Side-chain swaps in a nanobody against a winged helix DNA-binding domain-containing protein

A histidine sits among the mostly nonpolar side chains of one target helix, offering a ring that can both pack and form hydrogen bonds. The target is a winged helix DNA-binding domain-containing protein, possibly just one domain of it, and the binder is a nanobody. All structures and outcomes here are computed predictions, and none comes from an experiment.

Target sequence: MSEDGFDLIIHAPNRLKICALLDSVERAEFGVVQERLGVSASVLSKHVGVLMDAGYVRQDKAVRDTRQRVWLLLTSAGREAYRGHVAALHEIVAQASEPAVGGGDA

Starting nanobody: QLQLQESGPGLVKPSETLSLTCTVSGGSVSGSGYYWSWIRQPPGKGLEWIGHILGLEFPKYNPSLENRVTISVDTSKNQFSLKLSSVTAADTAVYYCARIDIYEGSPEPKVYRGQGTLVTVSS

In silico complex, binder last:
Amino acid sequence: MSEDGFDLIIHAPNRLKICALLDSVERAEFGVVQERLGVSASVLSKHVGVLMDAGYVRQDKAVRDTRQRVWLLLTSAGREAYRGHVAALHEIVAQASEPAVGGGDA
Amino acid sequence: QLQLQESGPGLVKPSETLSLTCTVSGGSVSGSGYYWSWIRQPPGKGLEWIGHILGLEFPKYNPSLENRVTISVDTSKNQFSLKLSSVTAADTAVYYCARIDIYEGSPEPKVYRGQGTLVTVSS
């Protein structure tokens, strides 16, 4: 775990989306995750591989409707790491020193 | 230059829905790698995260508020919005919208925050 829970393995646009989707469910089919992210199967597989190497995601293969399906899920370590990372992001937002330039600038 | 501007009613009656819009200029709400966030500061208290949306589809909300909060994006107007239902006086606060930039390989996300808008919940 990084300091403050900030996790550089999770801190990438596609990997954050994978974790966000998988945190909301017990598991999801690979094709469903691919569709929601709008990426190729090869791009998804690359990012899933990074998360699996870290121990955050697991792949399960099961038959459904006479076809083999690949299911993705966060491990307990992955769910903890993702939620810790989101908490660390909240702390950064809460500590931001300067707003973006907006209306009311004199 | 990226600019974020909160807008909406400054006064909301108890039990009604607080509704705010963040208008984004100098950037796109459809951009990849951004969290679009709402935070608030009640009088005399620290900042409290309300929630965010990652991309156009992945909202996440503060568990203390999640039953009452919705964050959504309107790409045609380049805006994202907050709805907080069933408000009470405890929801009186300055509300800020923000963009958090995410880059692979960078440990320091960058935060752009609007100037804030006061919303008072009162009869």

Numbering runs sequentially along each chain, without an antibody numbering scheme. The histidine is the target's His90, and its helix, which also carries Leu89, Ile92, Val93 and Ala96, meets the nanobody's framework and its third binding loop, CDR3. A second target stretch, from His11 to Asp23, mixes charged and nonpolar residues and meets all three loops. Each variant is made from the current lead, the best design so far, and compared with it. The starting nanobody holds that place first.

Ile102Leu, in CDR3, lowers predicted affinity. The isoleucine nestles against the target's His11, Ala12, Pro13 and Leu16, whereas with leucine the model cannot place the nanobody reliably. The two side chains are the same size and differ in where they branch, which suggests that this spot reads shape as well as greasiness.

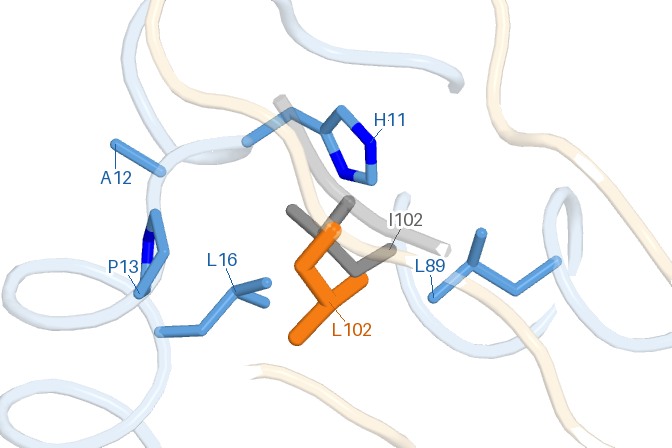
Ile102Leu beside the target's His11, Ala12, Pro13 and Leu16, with the old side chain in gray, the new one in orange and target residues in blue. Here and below, any dashes link polar atoms that lie close in one sampled model; the discussion ignores those that don't recur across predictions.

With Phe58Met, in CDR2, the modelled interaction gets weaker. The phenylalanine ring rests on the target's Lys17, Ala20 and Leu21. The variant has no dependable docked structure, but a flexible methionine plausibly covers this helix surface less well than a broad, rigid ring.

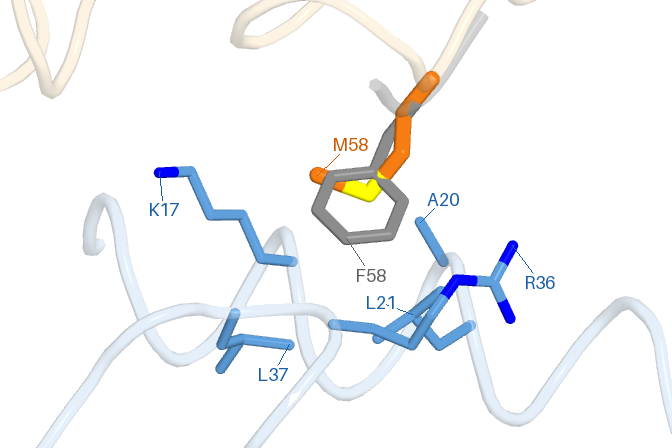
Phe58Met near the target's Lys17, Ala20 and Leu21.

A variant combining Leu54Trp and Phe58Ser in CDR2 with Pro107Asn in CDR3 is less likely to bind, by the model. In the current lead, Leu54 lies against the target's Leu16 and Lys17, beside the patch under Phe58, while Pro107 only grazes the target's Phe6 and Leu8. The new arrangement is uncertain. Crowding by tryptophan and loss of the phenylalanine ring are both possible causes, and this variant cannot separate them.

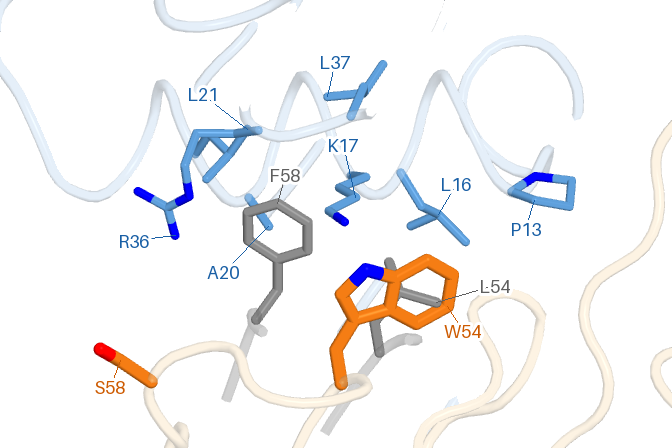
Leu54Trp and Phe58Ser with the target's Leu16, Lys17, Ala20 and Leu21.

Glu57Tyr in CDR2, together with Ser106Gly and Tyr112Ile in CDR3, decreases predicted affinity sharply. The original contacts are modest: Glu57 brushes the target's Arg36, Ser106 skims its Leu8 and His11, and Tyr112 leans on its Ala100. They do not explain so large a loss, and the variant gives no trustworthy complex to inspect.

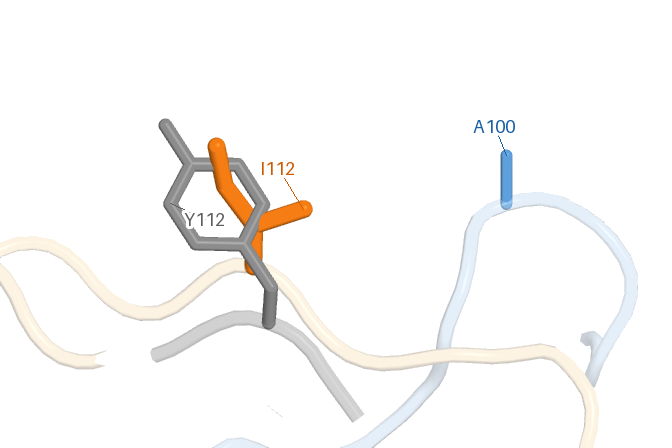
Tyr112Ile next to the target's Ala100.

Ile100Asn, in CDR3, makes the modelled interaction much weaker. The isoleucine sits on the target's Leu89 and Val93, and without it the model finds no convincing placement. Asparagine is of similar size, but its amide needs hydrogen-bond partners that these hydrocarbon side chains cannot supply, so burying it is probably costly.

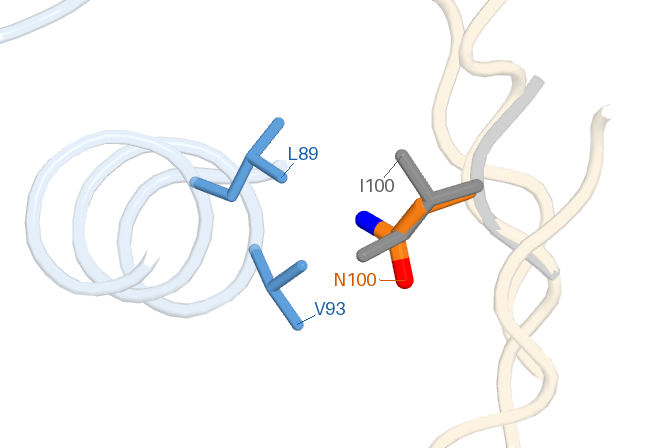
Ile100Asn, overlaid on the earlier design's pose, with the target's Leu89 and Val93.

Glu104Asp shortens an acidic side chain in CDR3, and predicted affinity decreases. The glutamate touches the target's Ala12 and forms a salt bridge, a close pairing of opposite charges, with its Arg15. Aspartate keeps the charge but is one carbon shorter. It may fail to reach, although the variant's position is too uncertain to confirm that.

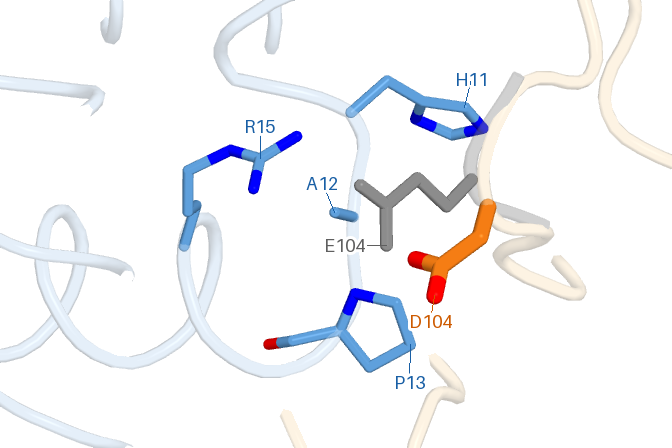
Glu104Asp with the target's His11, Ala12, Pro13 and Arg15.

The Ile102Ser variant is, by the model, less likely to bind. Small, polar serine gives up most of the surface that isoleucine lays against the target's His11, Ala12, Pro13 and Leu16, and no reliable complex emerges. Taken with the leucine result, this suggests that the position needs both nonpolar bulk and a particular shape.

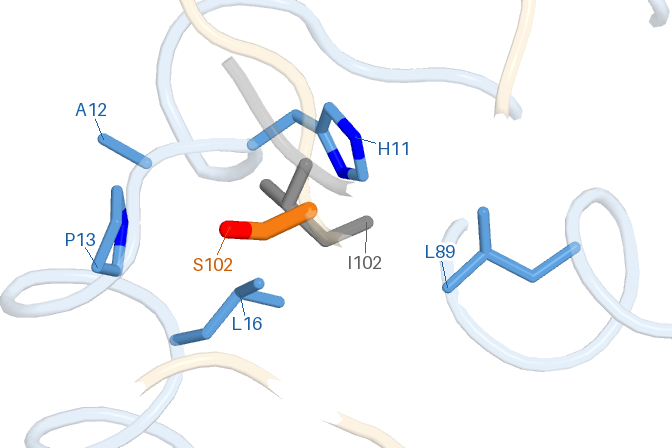
Ile102Ser among the target's His11, Ala12, Pro13 and Leu16.

Ser106Thr, in CDR3, leaves predicted affinity about the same. Either side chain only skims the target's Leu8 and His11, so the extra methyl group seems to have little to act on. Framework Arg113 picks up a contact with the target's Ser97 without evident benefit, and the swap is not kept.

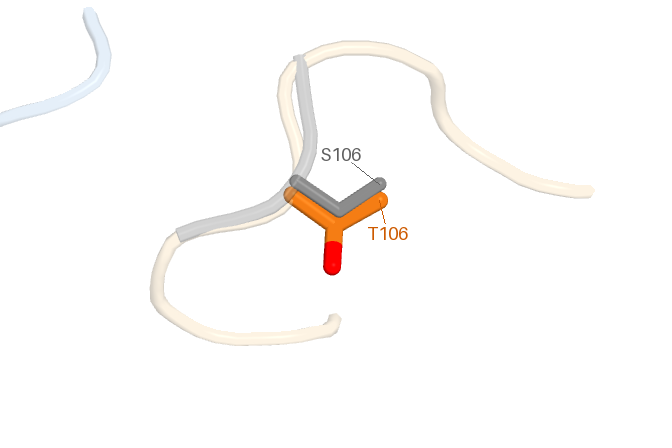
Ser106Thr, with no target residue near enough to draw.

When Phe58Asp, Ser106Tyr and Val111Asp are made together, the modelled interaction becomes far weaker. Val111, in CDR3, normally fits against the target's Ile92, Val93 and Ala96, and Phe58 covers the patch around the target's Ala20. The variant cannot be placed with confidence. Charged groups resist leaving water for such surfaces, so the aspartates are reasonable suspects, though no swap is isolated here.

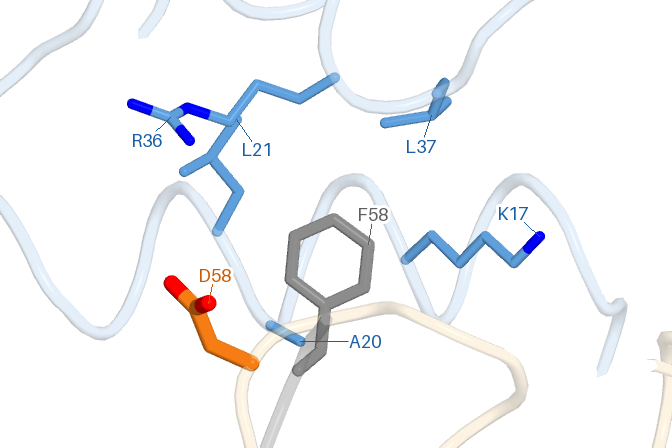
Phe58Asp, overlaid on the earlier design's pose, with the target's Lys17, Ala20 and Leu21.

Glu104Arg reverses a charge and lowers predicted affinity. A positive side chain now replaces the partner of the target's positive Arg15, and the model settles on no clear arrangement. Alongside the aspartate result, this points to a need for both the charge and the reach of glutamate.

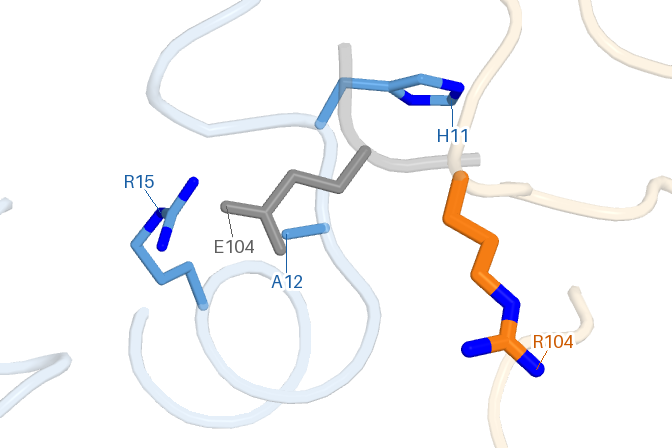
Glu104Arg near the target's His11, Ala12 and Arg15.

Pro107Tyr makes no appreciable difference to the modelled interaction. Proline is only marginally in touch with the target's Phe6 and Leu8, while tyrosine settles onto Leu8. Elsewhere, Arg113 gains the target's Ser97 and Tyr112 loses the target's Ala100, so the changes may offset each other. The starting nanobody is still the current lead.

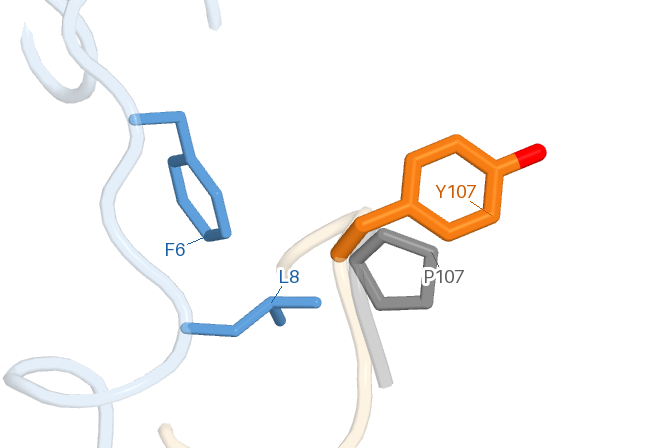
Pro107Tyr beside the target's Phe6 and Leu8.

With Tyr35Leu, in CDR1, predicted affinity increases greatly, and the variant becomes the current lead. Tyrosine presses on the target's Leu16 and Leu89, whereas leucine hardly reaches Leu89, so local contact actually shrinks. Meanwhile, Arg113 gains a hydrogen bond to the backbone of the target's Ser97. One reading is that the bulky, hydroxyl-bearing ring suits this spot poorly and that a smaller residue lets the whole nanobody seat better.

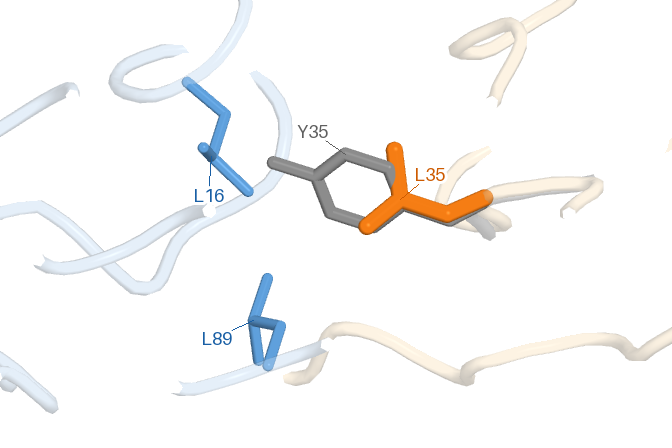
Tyr35Leu with the target's Leu16 and Leu89.

Ile100Leu strengthens the modelled interaction and is carried forward. With Leu35 in place, the isoleucine rests only on the target's Val93, while leucine spans Leu89, Ile92 and Val93. Moving the branch one carbon outward appears to fit this helix face better. The same swap lowers predicted affinity at nanobody position 102, so the choice between these isomers depends on their surroundings.

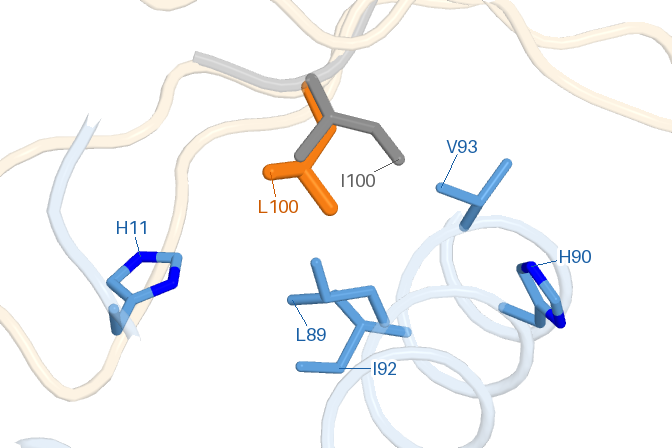
Ile100Leu against the target's Leu89, His90, Ile92 and Val93.

After Tyr103Thr, in CDR3, predicted affinity is essentially unchanged, and the current lead stays. Both residues make only glancing contact with the target's His11, so the ring probably adds little to the interface. A new contact between the nanobody's Pro109 and that histidine brings no clear gain.

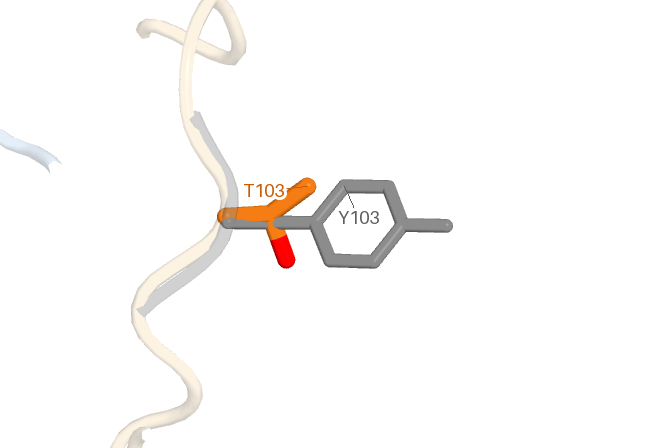
Tyr103Thr, with no target residue within drawing range.

Pro109Met, also in CDR3, yields a design that the model rates less likely to bind. Methionine keeps proline's contacts with the target's Phe6 and Ile92 and adds His11, but the nanobody's Leu100 loses its hold on Ile92. The longer side chain may disturb that packing, or the loop may miss the stiffness that proline provides.

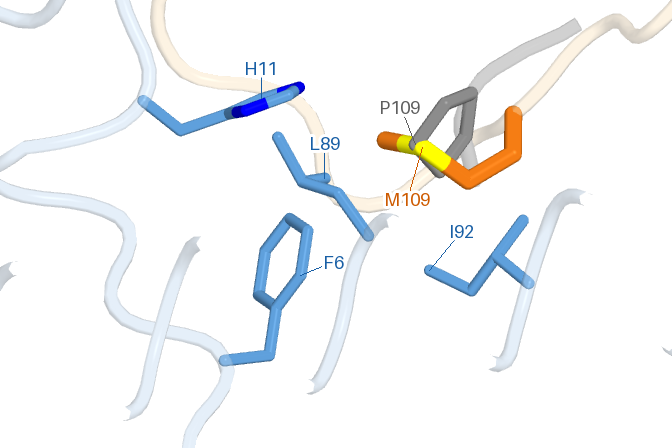
Pro109Met with the target's Phe6, His11 and Ile92.

Leu100Phe brings a large drop in predicted affinity. Phenylalanine still meets the target's Leu89 and Val93 but misses Ile92. Farther away, the nanobody's Lys60 parts from the target's Val86, and its Val111 from the target's Ala96. The ring is probably too bulky and shifts the surrounding interface, which would explain why a medium-sized nonpolar residue fares better here.

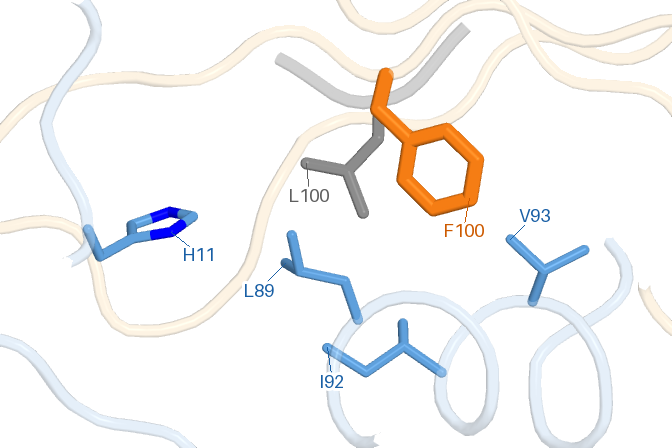
Leu100Phe near the target's Leu89, Ile92 and Val93.

Ser32Thr and Gly33Asn in CDR1 come together with Ser106Asp in CDR3, and the modelled interaction gets stronger. All three pass into the current lead. Where Ser32 just brushes the target's Lys17, Thr32 makes a backbone hydrogen bond to it, and Asn33 lies against the target's Pro13, which glycine scarcely reaches. Asp106 stays at the fringe of the target's Phe6, Leu8 and His11, while Arg113 gains contact with the target's Ala96. The contacts hint at CDR1, but no single swap can take the credit.

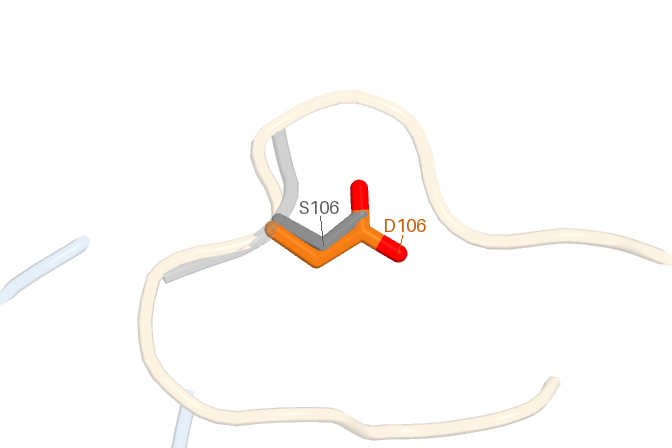
Ser106Asp, with no target residue close enough to show.

By the model, Glu57Gly is about as likely to bind as the current lead, and it is not adopted. Glutamate's faint contact with the target's Arg36 gives way to a backbone hydrogen bond, while Arg113 loses the target's Ala96. Removing the charge at no net cost suggests that this glutamate gains little from the nearby arginine.

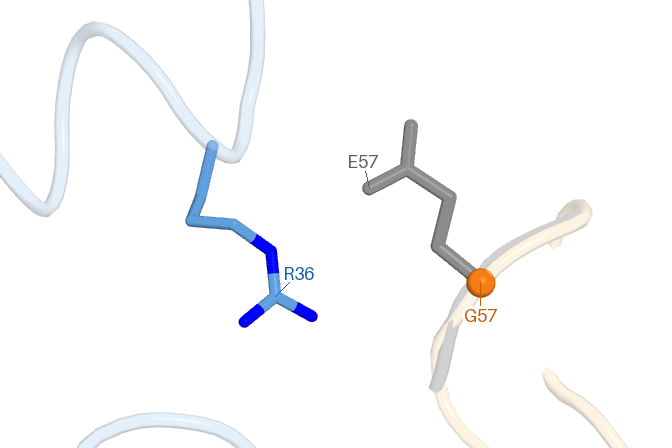
Glu57Gly beside the target's Arg36.

Combining Phe58Met with the CDR3 swaps Gly105Ala and Asp106Asn weakens the modelled interaction greatly. Methionine keeps the target's Lys17 and Leu21 but loses the ring's contacts with Ala20 and Arg36. The two CDR3 positions remain peripheral and slip away from the target's Leu8, and a new hydrogen bond from Asn33 to the target's Lys17 does not compensate. Phe58Met is unfavorable alone in the starting nanobody, so it probably contributes, though the other swaps may add to the loss.

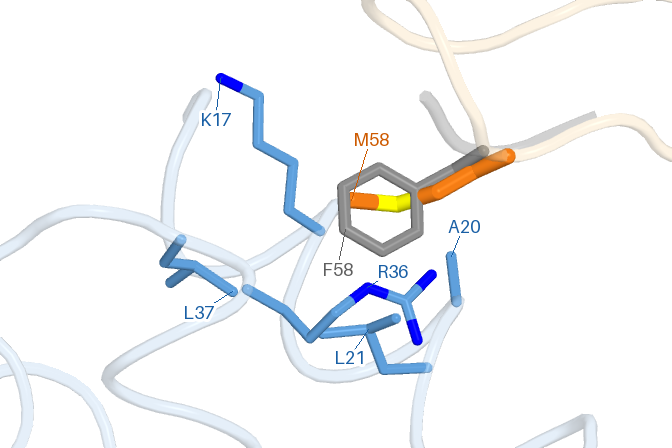
Phe58Met with the target's Lys17, Ala20, Leu21 and Arg36.

The best design overall carries Ser32Thr, Gly33Asn, Tyr35Leu, Ile100Leu and Ser106Asp. Its predicted affinity is far higher than that of the starting nanobody, and its interface is modelled with confidence.

Best design: QLQLQESGPGLVKPSETLSLTCTVSGGSVSGTNYLWSWIRQPPGKGLEWIGHILGLEFPKYNPSLENRVTISVDTSKNQFSLKLSSVTAADTAVYYCARLDIYEGDPEPKVYRGQGTLVTVSS

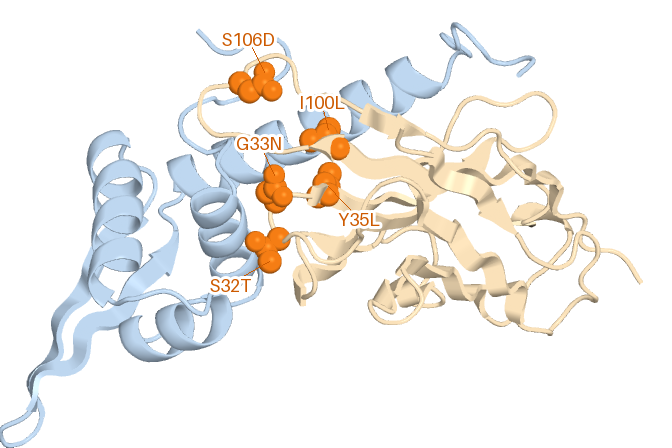
The whole final complex, with the target in pale blue, the nanobody in pale orange and the side chains that differ from the start as orange spheres.

Against the target helix running from Leu89 to Ala96, the predictions favor medium-sized nonpolar side chains. Leucine is the preferred residue among those tried at nanobody position 100, with Pro109 and Val111 packing nearby, and leucine is strongly preferred to tyrosine at 35. Several nanobody residues that are never swapped complete this face: Ile39 and Leu47 meet the target's Val93 and Ala94, Trp49 and His52 hydrogen-bond to its His90, and Arg113 hydrogen-bonds to its Ser97.

Along the target stretch from His11 to Asp23, the predictions favor a nanobody with isoleucine at 102, a phenylalanine ring at 58 and a glutamate at 104 to reach the target's Arg15. The nanobody's Leu54 adds packing, its Lys60 pairs with the target's Asp23, and its Thr32, Asn33 and Asp106 are favored as a set. Nanobody positions 57, 103, 106 and 107 tolerate the single swaps tried, although several combinations that include such edge positions fare poorly. The predictions argue against polar or charged residues on the nonpolar patches, aromatic bulk at 35 or 100, flexible methionine at 58 or 109, and a shortened or positive side chain at 104.